# Nanobody variants against the sulfur carrier protein ThiS

The target was the sulfur carrier protein ThiS from a Gemmatimonadaceae bacterium.

Target sequence: MMERAVSPDGVIPVVNGEERTVAAGSTIGDLLRELSVSADAVVVEHNREIVRDRTRLDSMVLATGDSVEIVHFVGGG

Starting nanobody, numbered sequentially rather than by an antibody scheme: QVQLVESGGGLVQVGGSLRLSCVVSGSISDLLLLGWYRQAPGKRREMVADILDTGVANYAGSVKGRFTISRDNAKKTSYLQMNNVKPEDTGVYYCRLYSDGDYWGQGTQVTVSS

Modelled complex:
Amino acid sequence: MMERAVSPDGVIPVVNGEERTVAAGSTIGDLLRELSVSADAVVVEHNREIVRDRTRLDSMVLATGDSVEIVHFVGGG
Amino acid sequence: QVQLVESGGGLVQVGGSLRLSCVVSGSISDLLLLGWYRQAPGKRREMVADILDTGVANYAGSVKGRFTISRDNAKKTSYLQMNNVKPEDTGVYYCRLYSDGDYWGQGTQVTVSS
């Protein structure tokens, strides 16, 4: 068995119903920053559970197949 | 059982103001996202404004600068202050609560007359 189960190209969560490749080790917080979304401006569901403690977003590491729903996604102006 | 009841709708003159209220009742542990949506005849329901428990508000571009959403968590109430109303603001306004579930009110009619 290979020691690494993660693709060299990163991991592929499903974000708002669409696959998105992010770097291995990326957290939900990192994902939000890539999307230019403030954690204070959204509700995040991770694998169909609301993340109520927003301070935990920076410790929640994404894996391929994770479902992330970003509710109240604030786009540009 | 969670229930959302809107009030404050009615007839308003172009350029006038209305304040909508939505009271949440029932057994619910928190009020995470409170929102207002509207539906004009023949159109899809669209977001008007919402406000998170953090106090951060978001607005549809068509109402920004004219409408203000606020919340009073002690009263389990959200408010939509509608100023400088336009004919295109006519429609049924629905309160939404997104928390442990996704709840909607029955709607209140707003009619803007010239």

Every structure and every effect on binding described here came from computation, not from experiment.

## 1. L32I and N58A

The first variant altered two binder residues: Leu32 in CDR1, which lay against the target's Val43 and Ile50, and Asn58 in CDR2, which touched the target's His72. Taking on L32I and N58A cost the binder some predicted binding, and the starting design remained the parent.

The variant could not be placed reliably on the target. Isoleucine branches closer to the backbone than leucine and may have fitted the hydrophobic patch less well, while alanine may have fallen short of His72. The two effects could not be separated.

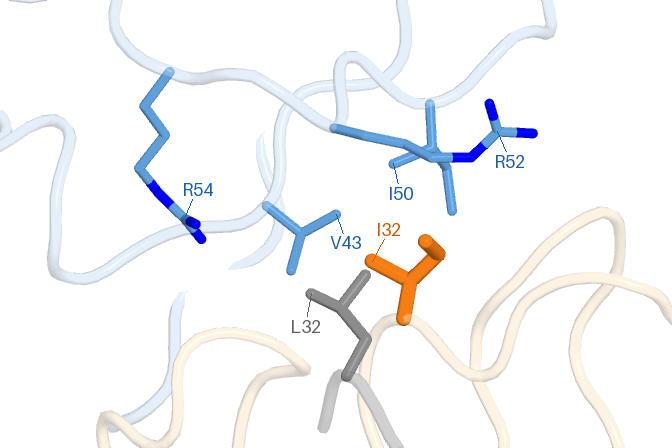
L32I beside target Val43 and Ile50, with the old side chain in gray, the new one in orange and the target's residues in blue. Here and below, any dashes link polar atoms that lie close in one sampled model; the description keeps to bonds found in a majority of the models.

## 2. L34V

L34V shortened the binder's Leu34, a CDR1 residue with no lasting contact to the target. Predicted affinity following the mutation turned out essentially unchanged, and the parent was retained.

The variant's binding geometry was uncertain, so the model gave no account of what valine did there.

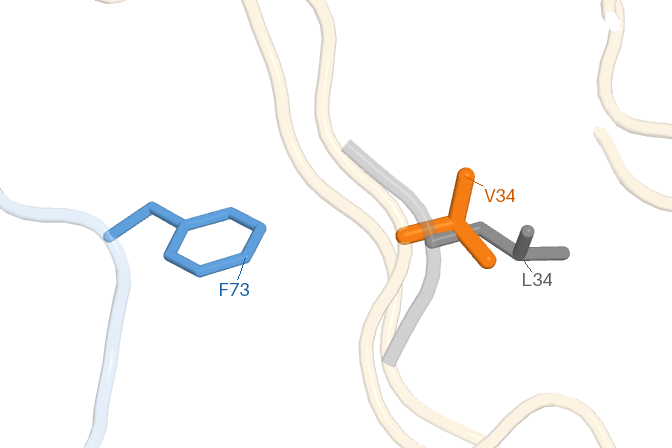
L34V in the binder, shown with target Phe73.

## 3. S29Y and L52Y

Tyrosines replaced the binder's Ser29 in CDR1, which had no steady partner, and Leu52 in CDR2, which rested on the target's Ala41 and Val42. In the S29Y/L52Y variant, modelled recognition of the target was improved, and it became the parent.

Tyr29 lay against the target's Arg52. Tyr52 kept the leucine's contacts, reached target Val43 and formed a hydrogen bond to the backbone of Ala41. Elsewhere, binder Asp50 and Asn58 let go of target His72, binder Leu33 and Asp50 met target Phe73, and binder Thr54 met target Arg54. Tyrosine combines a broad ring with a hydroxyl, which plausibly suited a surface of small nonpolar side chains and accessible backbone, although neither mutation could be credited alone.

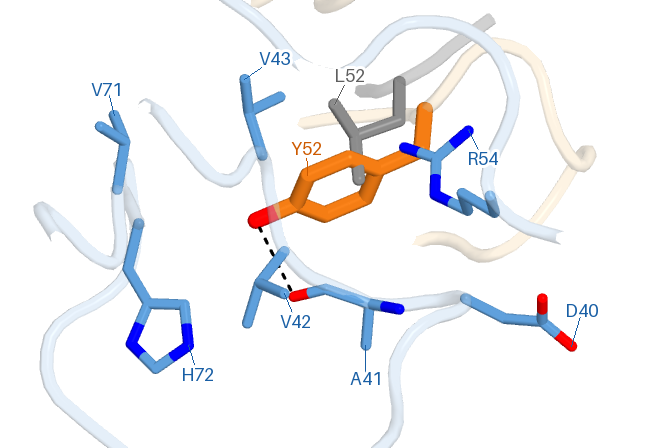
L52Y in the binder, with target residues including Ala41, Val42 and Val43.

## 4. S99D

S99D placed a negative charge in CDR3, where the binder's Ser99 only grazed the target's Ile50 and Arg52. When the binder took on this mutation, the result was an improvement in predicted binding, and it was carried forward.

Asp99 formed a salt bridge with Arg52. As the only mutation in the variant, it most likely helped by turning a marginal contact into a pairing of opposite charges.

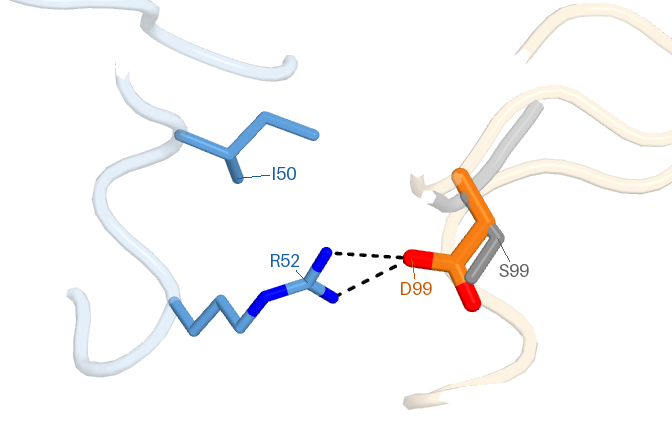
S99D in the binder, beside target Ile50 and Arg52.

## 5. L32F

L32F introduced an aromatic ring where the binder's Leu32 met the target's Val43 and Ile50. Computed affinity following the mutation turned out far lower, and the parent stood.

No dependable model of the complex emerged. Because phenylalanine is also hydrophobic, the likely difficulty was shape: a larger, rigid ring in a space suited to leucine.

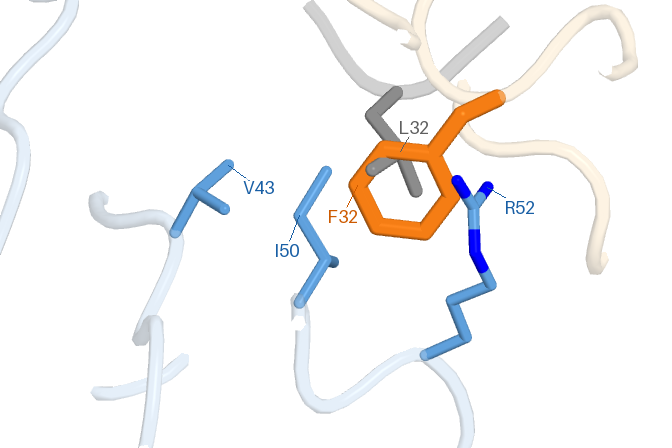
L32F in the binder, with target Val43, Ile50 and Arg52.

## 6. D30E and Y52L

D30E lengthened the binder's Asp30, a CDR1 residue salt-bridged to target Arg52. Y52L restored leucine where binder Tyr52 covered the target's Ala41 to Val43. In this variant, predicted recognition was poorer than in the parent, and neither mutation was kept.

Glu30 preserved the salt bridge, but Leu52 lost both Val43 and the backbone hydrogen bond to Ala41. Binder Thr54 also parted from target Arg54, and binder Tyr98 from target Phe73. These changes pointed to removal of the tyrosine as the likelier cause, without excluding a cost from D30E.

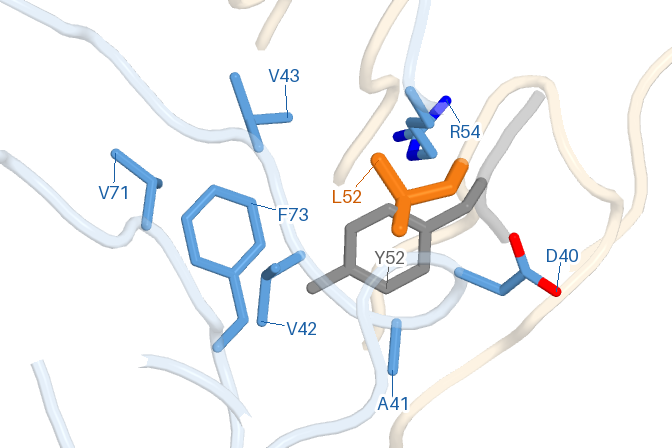
Y52L in the binder, with target residues including Ala41, Val42 and Val43.

## 7. D53Y, V56K and R96E

In the binder's CDR2, Asp53 formed a salt bridge with target Arg54, and Val56 touched target Asp40 and Ala41. In its CDR3, Arg96 lay against target Phe73. Giving the binder D53Y, V56K and R96E brought a large loss of predicted binding, and the variant was set aside.

Its new contacts could not be established. D53Y removed the charge that paired with Arg54, V56K put a long charged chain at a compact contact, and R96E reversed a charge beside an aromatic ring. Any of these could have contributed.

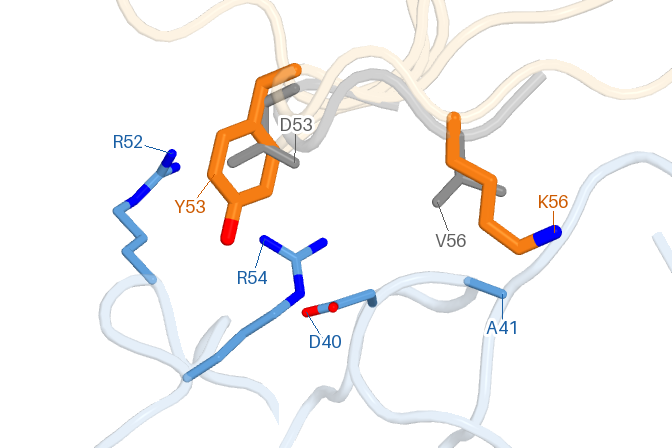
V56K and D53Y laid onto the earlier design's pose, with target Asp40, Ala41, Arg52 and Arg54.

## 8. D30R, L32Q and Y52K

These mutations replaced the binder's Asp30, paired with target Arg52; its Leu32, against target Val43 and Ile50; and its Tyr52, along target Ala41 to Val43. Affinity following the three mutations was predicted to be far lower, and the parent was unchanged.

The model settled on no clear arrangement. Two new positive charges may have been repelled by the target's Arg52 and Arg54, while glutamine and lysine probably made poor substitutes on its nonpolar surface.

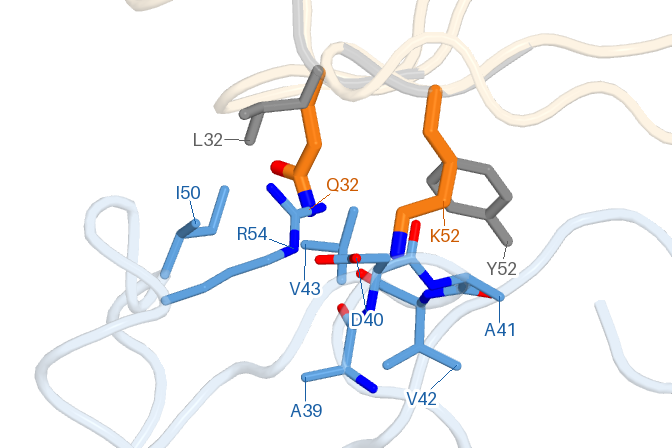
Y52K and L32Q overlaid on the earlier design's pose, with target residues including Ala41, Val43, Ile50 and Arg54.

## 9. Y98D

Y98D replaced the binder's Tyr98 in CDR3, which contacted the target's Val43, Val71 and Phe73 and hydrogen-bonded to its Glu45. In this variant, computed recognition was far poorer than in the parent, and tyrosine was retained.

The bound position was unresolved. Aspartate was presumably too short and polar to cover the hydrophobic patch, and it would have brought a like charge toward Glu45. An added acid had helped at neighbouring position 99, but there it faced an arginine.

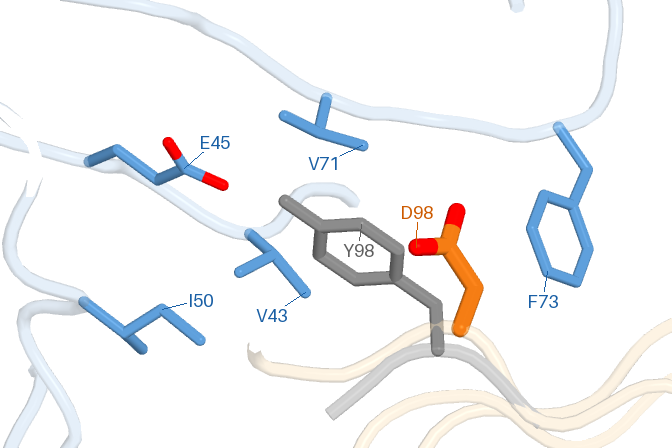
Y98D laid onto the earlier design's pose, with target residues including Glu45, Val71 and Phe73.

## 10. L32I and R96Q

This variant altered the binder's Leu32, which touched target Val43 and Ile50, and its Arg96, which touched target Phe73. With L32I and R96Q in the binder, the predicted result was a severe loss of binding, and both were discarded.

No trustworthy contacts could be read. Glutamine lacks arginine's charge and reach, which may have mattered beside Phe73. However, L32I had also been part of the unfavorable first variant and could have shared responsibility.

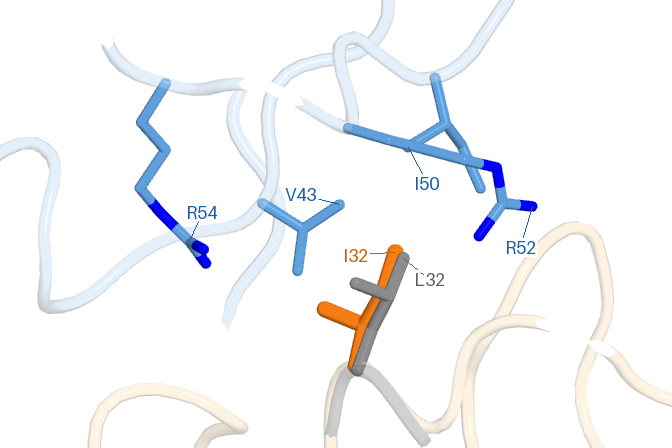
L32I superimposed on the earlier design's pose, with target Val43, Ile50, Arg52 and Arg54.

## 11. R96K

R96K exchanged one basic side chain for another where the binder's Arg96 met the target's Phe73. Modelled affinity following the exchange turned out far lower, so arginine stayed.

Although the complex was poorly defined, this single mutation indicated that positive charge was not enough. Arginine's flat guanidinium group can stack on an aromatic ring and donate hydrogen bonds in several directions, and lysine probably could not reproduce that geometry.

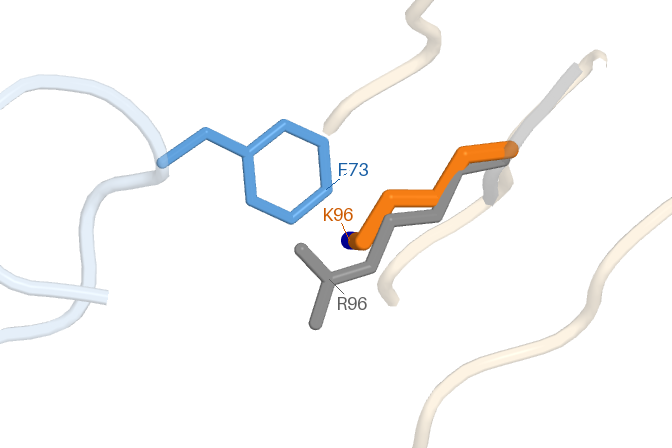
R96K laid onto the earlier design's pose, beside target Phe73.

## 12. L34N and R96S

Both mutations lay near the target's Phe73, which the binder's Leu34 now brushed and its Arg96 contacted more fully. In the L34N/R96S variant, predicted recognition was much poorer than in the parent, which was kept.

The variant had no well-supported placement. Serine would have removed most of the side chain that met Phe73, in keeping with the other replacements of Arg96. A polar asparagine at position 34 may also have disturbed the binder's own packing.

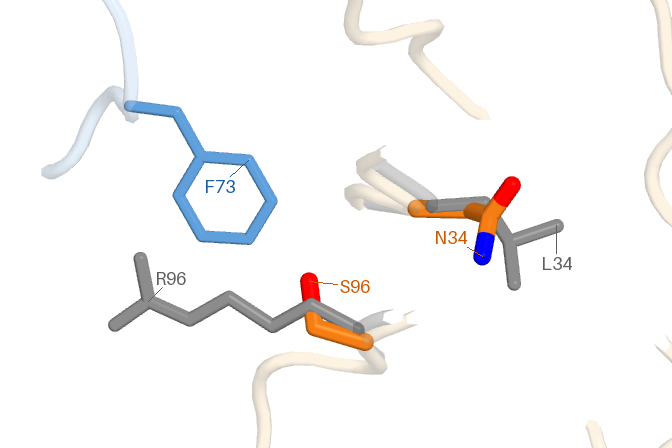
R96S and L34N overlaid on the earlier design's pose, with target Phe73.

## 13. L34V

L34V was now made in a parent carrying Tyr29, Tyr52 and Asp99, in which binder Leu34 lightly touched target Phe73. When the binder took on valine, the result was an improvement in computed binding, and the variant became the parent.

Val34 still only skimmed Phe73, and binder Asp30 lost its salt bridge to target Arg52, so the contacts did not explain the gain. The same mutation had been neutral in variant 2, suggesting that its value depended on the surrounding sequence.

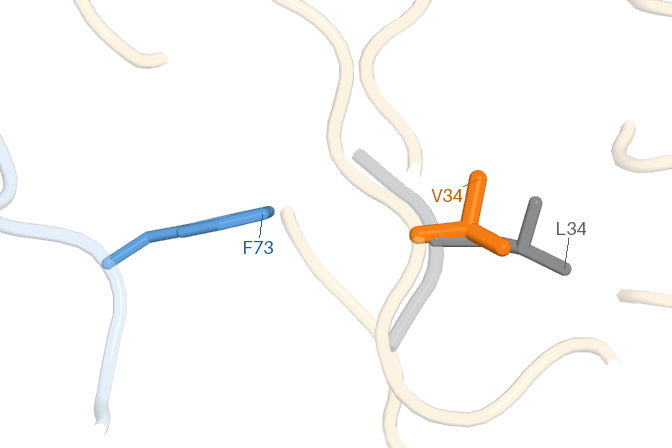
L34V in the binder, alongside target Phe73.

## 14. Y29H, G35Q and Y98R

The binder's Tyr29 lay on target Arg52, its Gly35 in CDR1 grazed target Phe73, and its Tyr98 engaged target Glu45, Val71 and Phe73. Predicted affinity following Y29H, G35Q and Y98R turned out far lower, and none was carried forward.

The interface could not be modelled with confidence. Arginine at position 98 might in principle have paired with Glu45, but probably covered the hydrophobic surface less well than tyrosine. Glutamine may also have crowded Phe73, and histidine offered Arg52 a smaller ring.

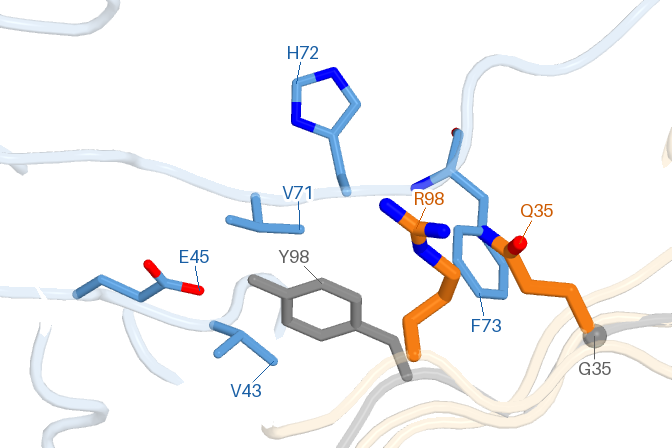
Y98R and G35Q laid onto the earlier design's pose, with target residues including Glu45, Val71 and Phe73.

## 15. L33W and D53L

L33W enlarged the binder's Leu33, a CDR1 residue against target Phe73, and D53L removed the binder acid paired with target Arg54. In this variant, modelled recognition fell far below that of the parent, which remained in place.

No reliable bound structure was obtained. Tryptophan may have been too bulky beside Phe73, and leucine could not form the salt bridge. Either could have accounted for the decline.

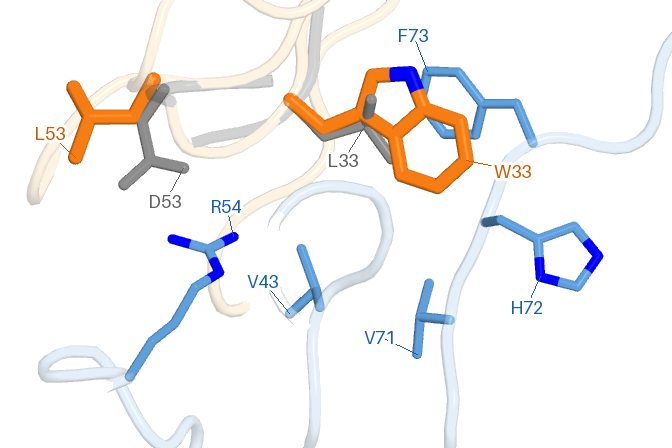
L33W and D53L superimposed on the earlier design's pose, with target residues including Arg54 and Phe73.

## 16. D30G, A57T and D99E

In the parent, neither Asp30 nor the CDR2 residue Ala57 held a steady contact, while Asp99 formed a salt bridge with target Arg52. Giving the binder D30G, A57T and D99E improved its predicted binding, and all three were adopted.

Gly30 and Thr57 made no persistent contacts, and Glu99 kept the salt bridge. Binder Asp100 recovered a bridge to Arg52 that it had made in the starting design, and binder Tyr98 now rested against target Glu45 as well as hydrogen-bonding to it. The longer glutamate may have let CDR3 settle more favorably, though the other two mutations could have acted indirectly.

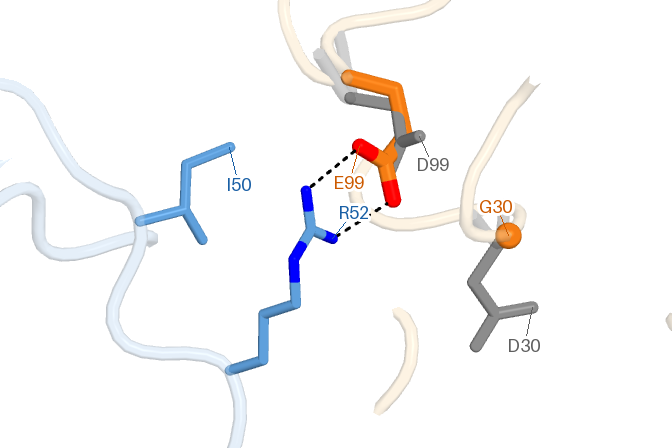
D99E and D30G in the binder, with target Ile50 and Arg52.

## 17. Y52E

Y52E put an acid in place of the binder's Tyr52, which spanned target Ala41 to Val43 and hydrogen-bonded to the Ala41 backbone. Computed affinity following the mutation turned out far lower, and the parent was kept.

The glutamate's contacts remained uncertain. It lacked both the ring and the hydroxyl, and burying its charge against nonpolar residues near the target's Asp40 was probably costly.

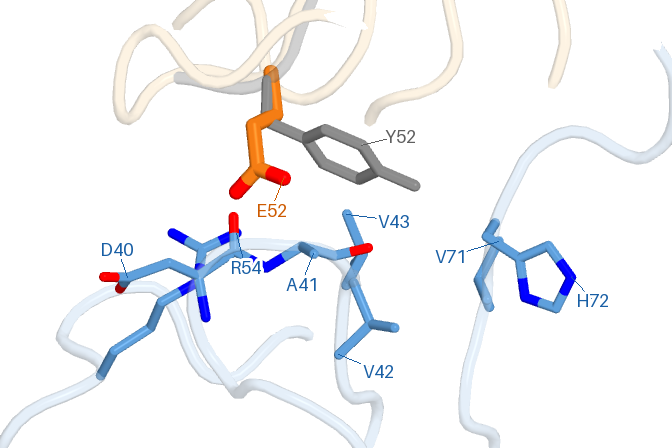
Y52E laid onto the earlier design's pose, with target residues including Asp40, Ala41, Val42 and Val43.

## 18. Y29W, Y59F and Y98R

Three binder tyrosines were replaced: Tyr29, against target Arg52; Tyr59 in CDR2, with no regular contact; and Tyr98, against target Glu45, Val71 and Phe73. In this variant, predicted recognition was far poorer than in the parent, and the mutations were dropped.

The binding mode could not be determined. Y98R was the leading suspect, since every variant lacking Tyr98 had fared much worse, but it was never tested alone.

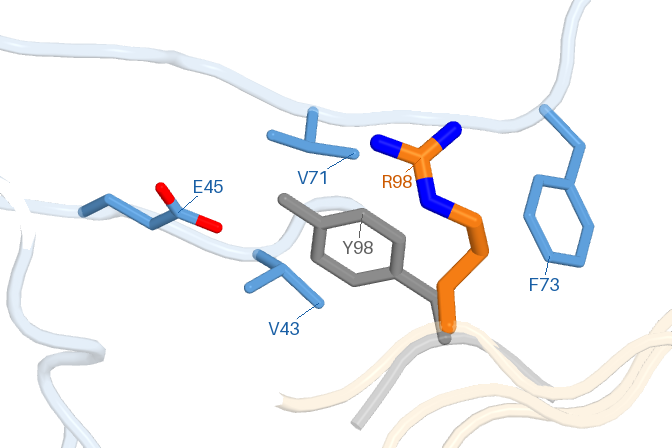
Y98R overlaid on the earlier design's pose, with target Val43, Glu45, Val71 and Phe73.

## The resulting design and the preferences of ThiS

The best design was variant 16, predicted to bind far better than the starting nanobody and modelled with a confident interface. It differed from the start by S29Y, D30G, L34V, L52Y, A57T and S99E.

Final sequence: QVQLVESGGGLVQVGGSLRLSCVVSGSIYGLLLVGWYRQAPGKRREMVADIYDTGVTNYAGSVKGRFTISRDNAKKTSYLQMNNVKPEDTGVYYCRLYEDGDYWGQGTQVTVSS

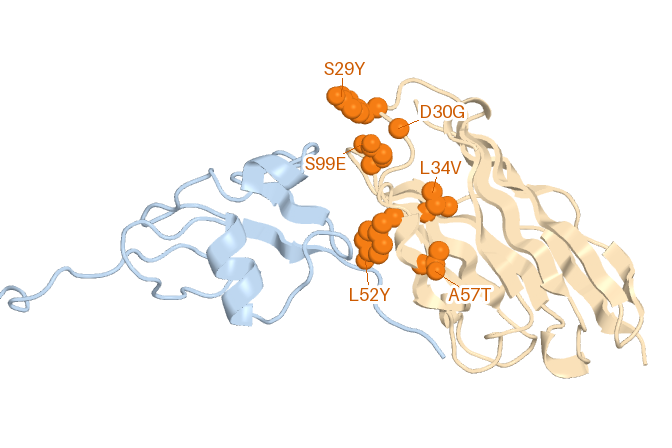
The whole final complex, with the target in pale blue, the binder in pale orange and the side chains that differ from the start as orange spheres.

The predictions favored closely fitted side chains over the target's hydrophobic surface: binder Leu32 on target Val43 and Ile50, and binder Arg96 on target Phe73, with binder Leu33 alongside. They also favored tyrosine at binder positions 52 and 98, where a ring could cover nonpolar residues while the residue hydrogen-bonded to the target's Ala41 backbone or Glu45, respectively.

Opposite the target's arginines, the predictions favored acids. Aspartate or glutamate at binder position 99 paired with Arg52, joined by binder Asp100 and the ring of Tyr29, while binder Asp53 paired with Arg54. The evidence for positions 29, 33 and 53 came only from combined mutations, and valine at 34 helped only in the later background.

The changes to avoid, on these predictions, were an aromatic ring at binder position 32, an acid in place of Tyr52 or Tyr98, and replacement of Arg96, even by lysine. Added negative charge appeared useful where it met a target arginine, but not where it displaced a ring from the hydrophobic surface.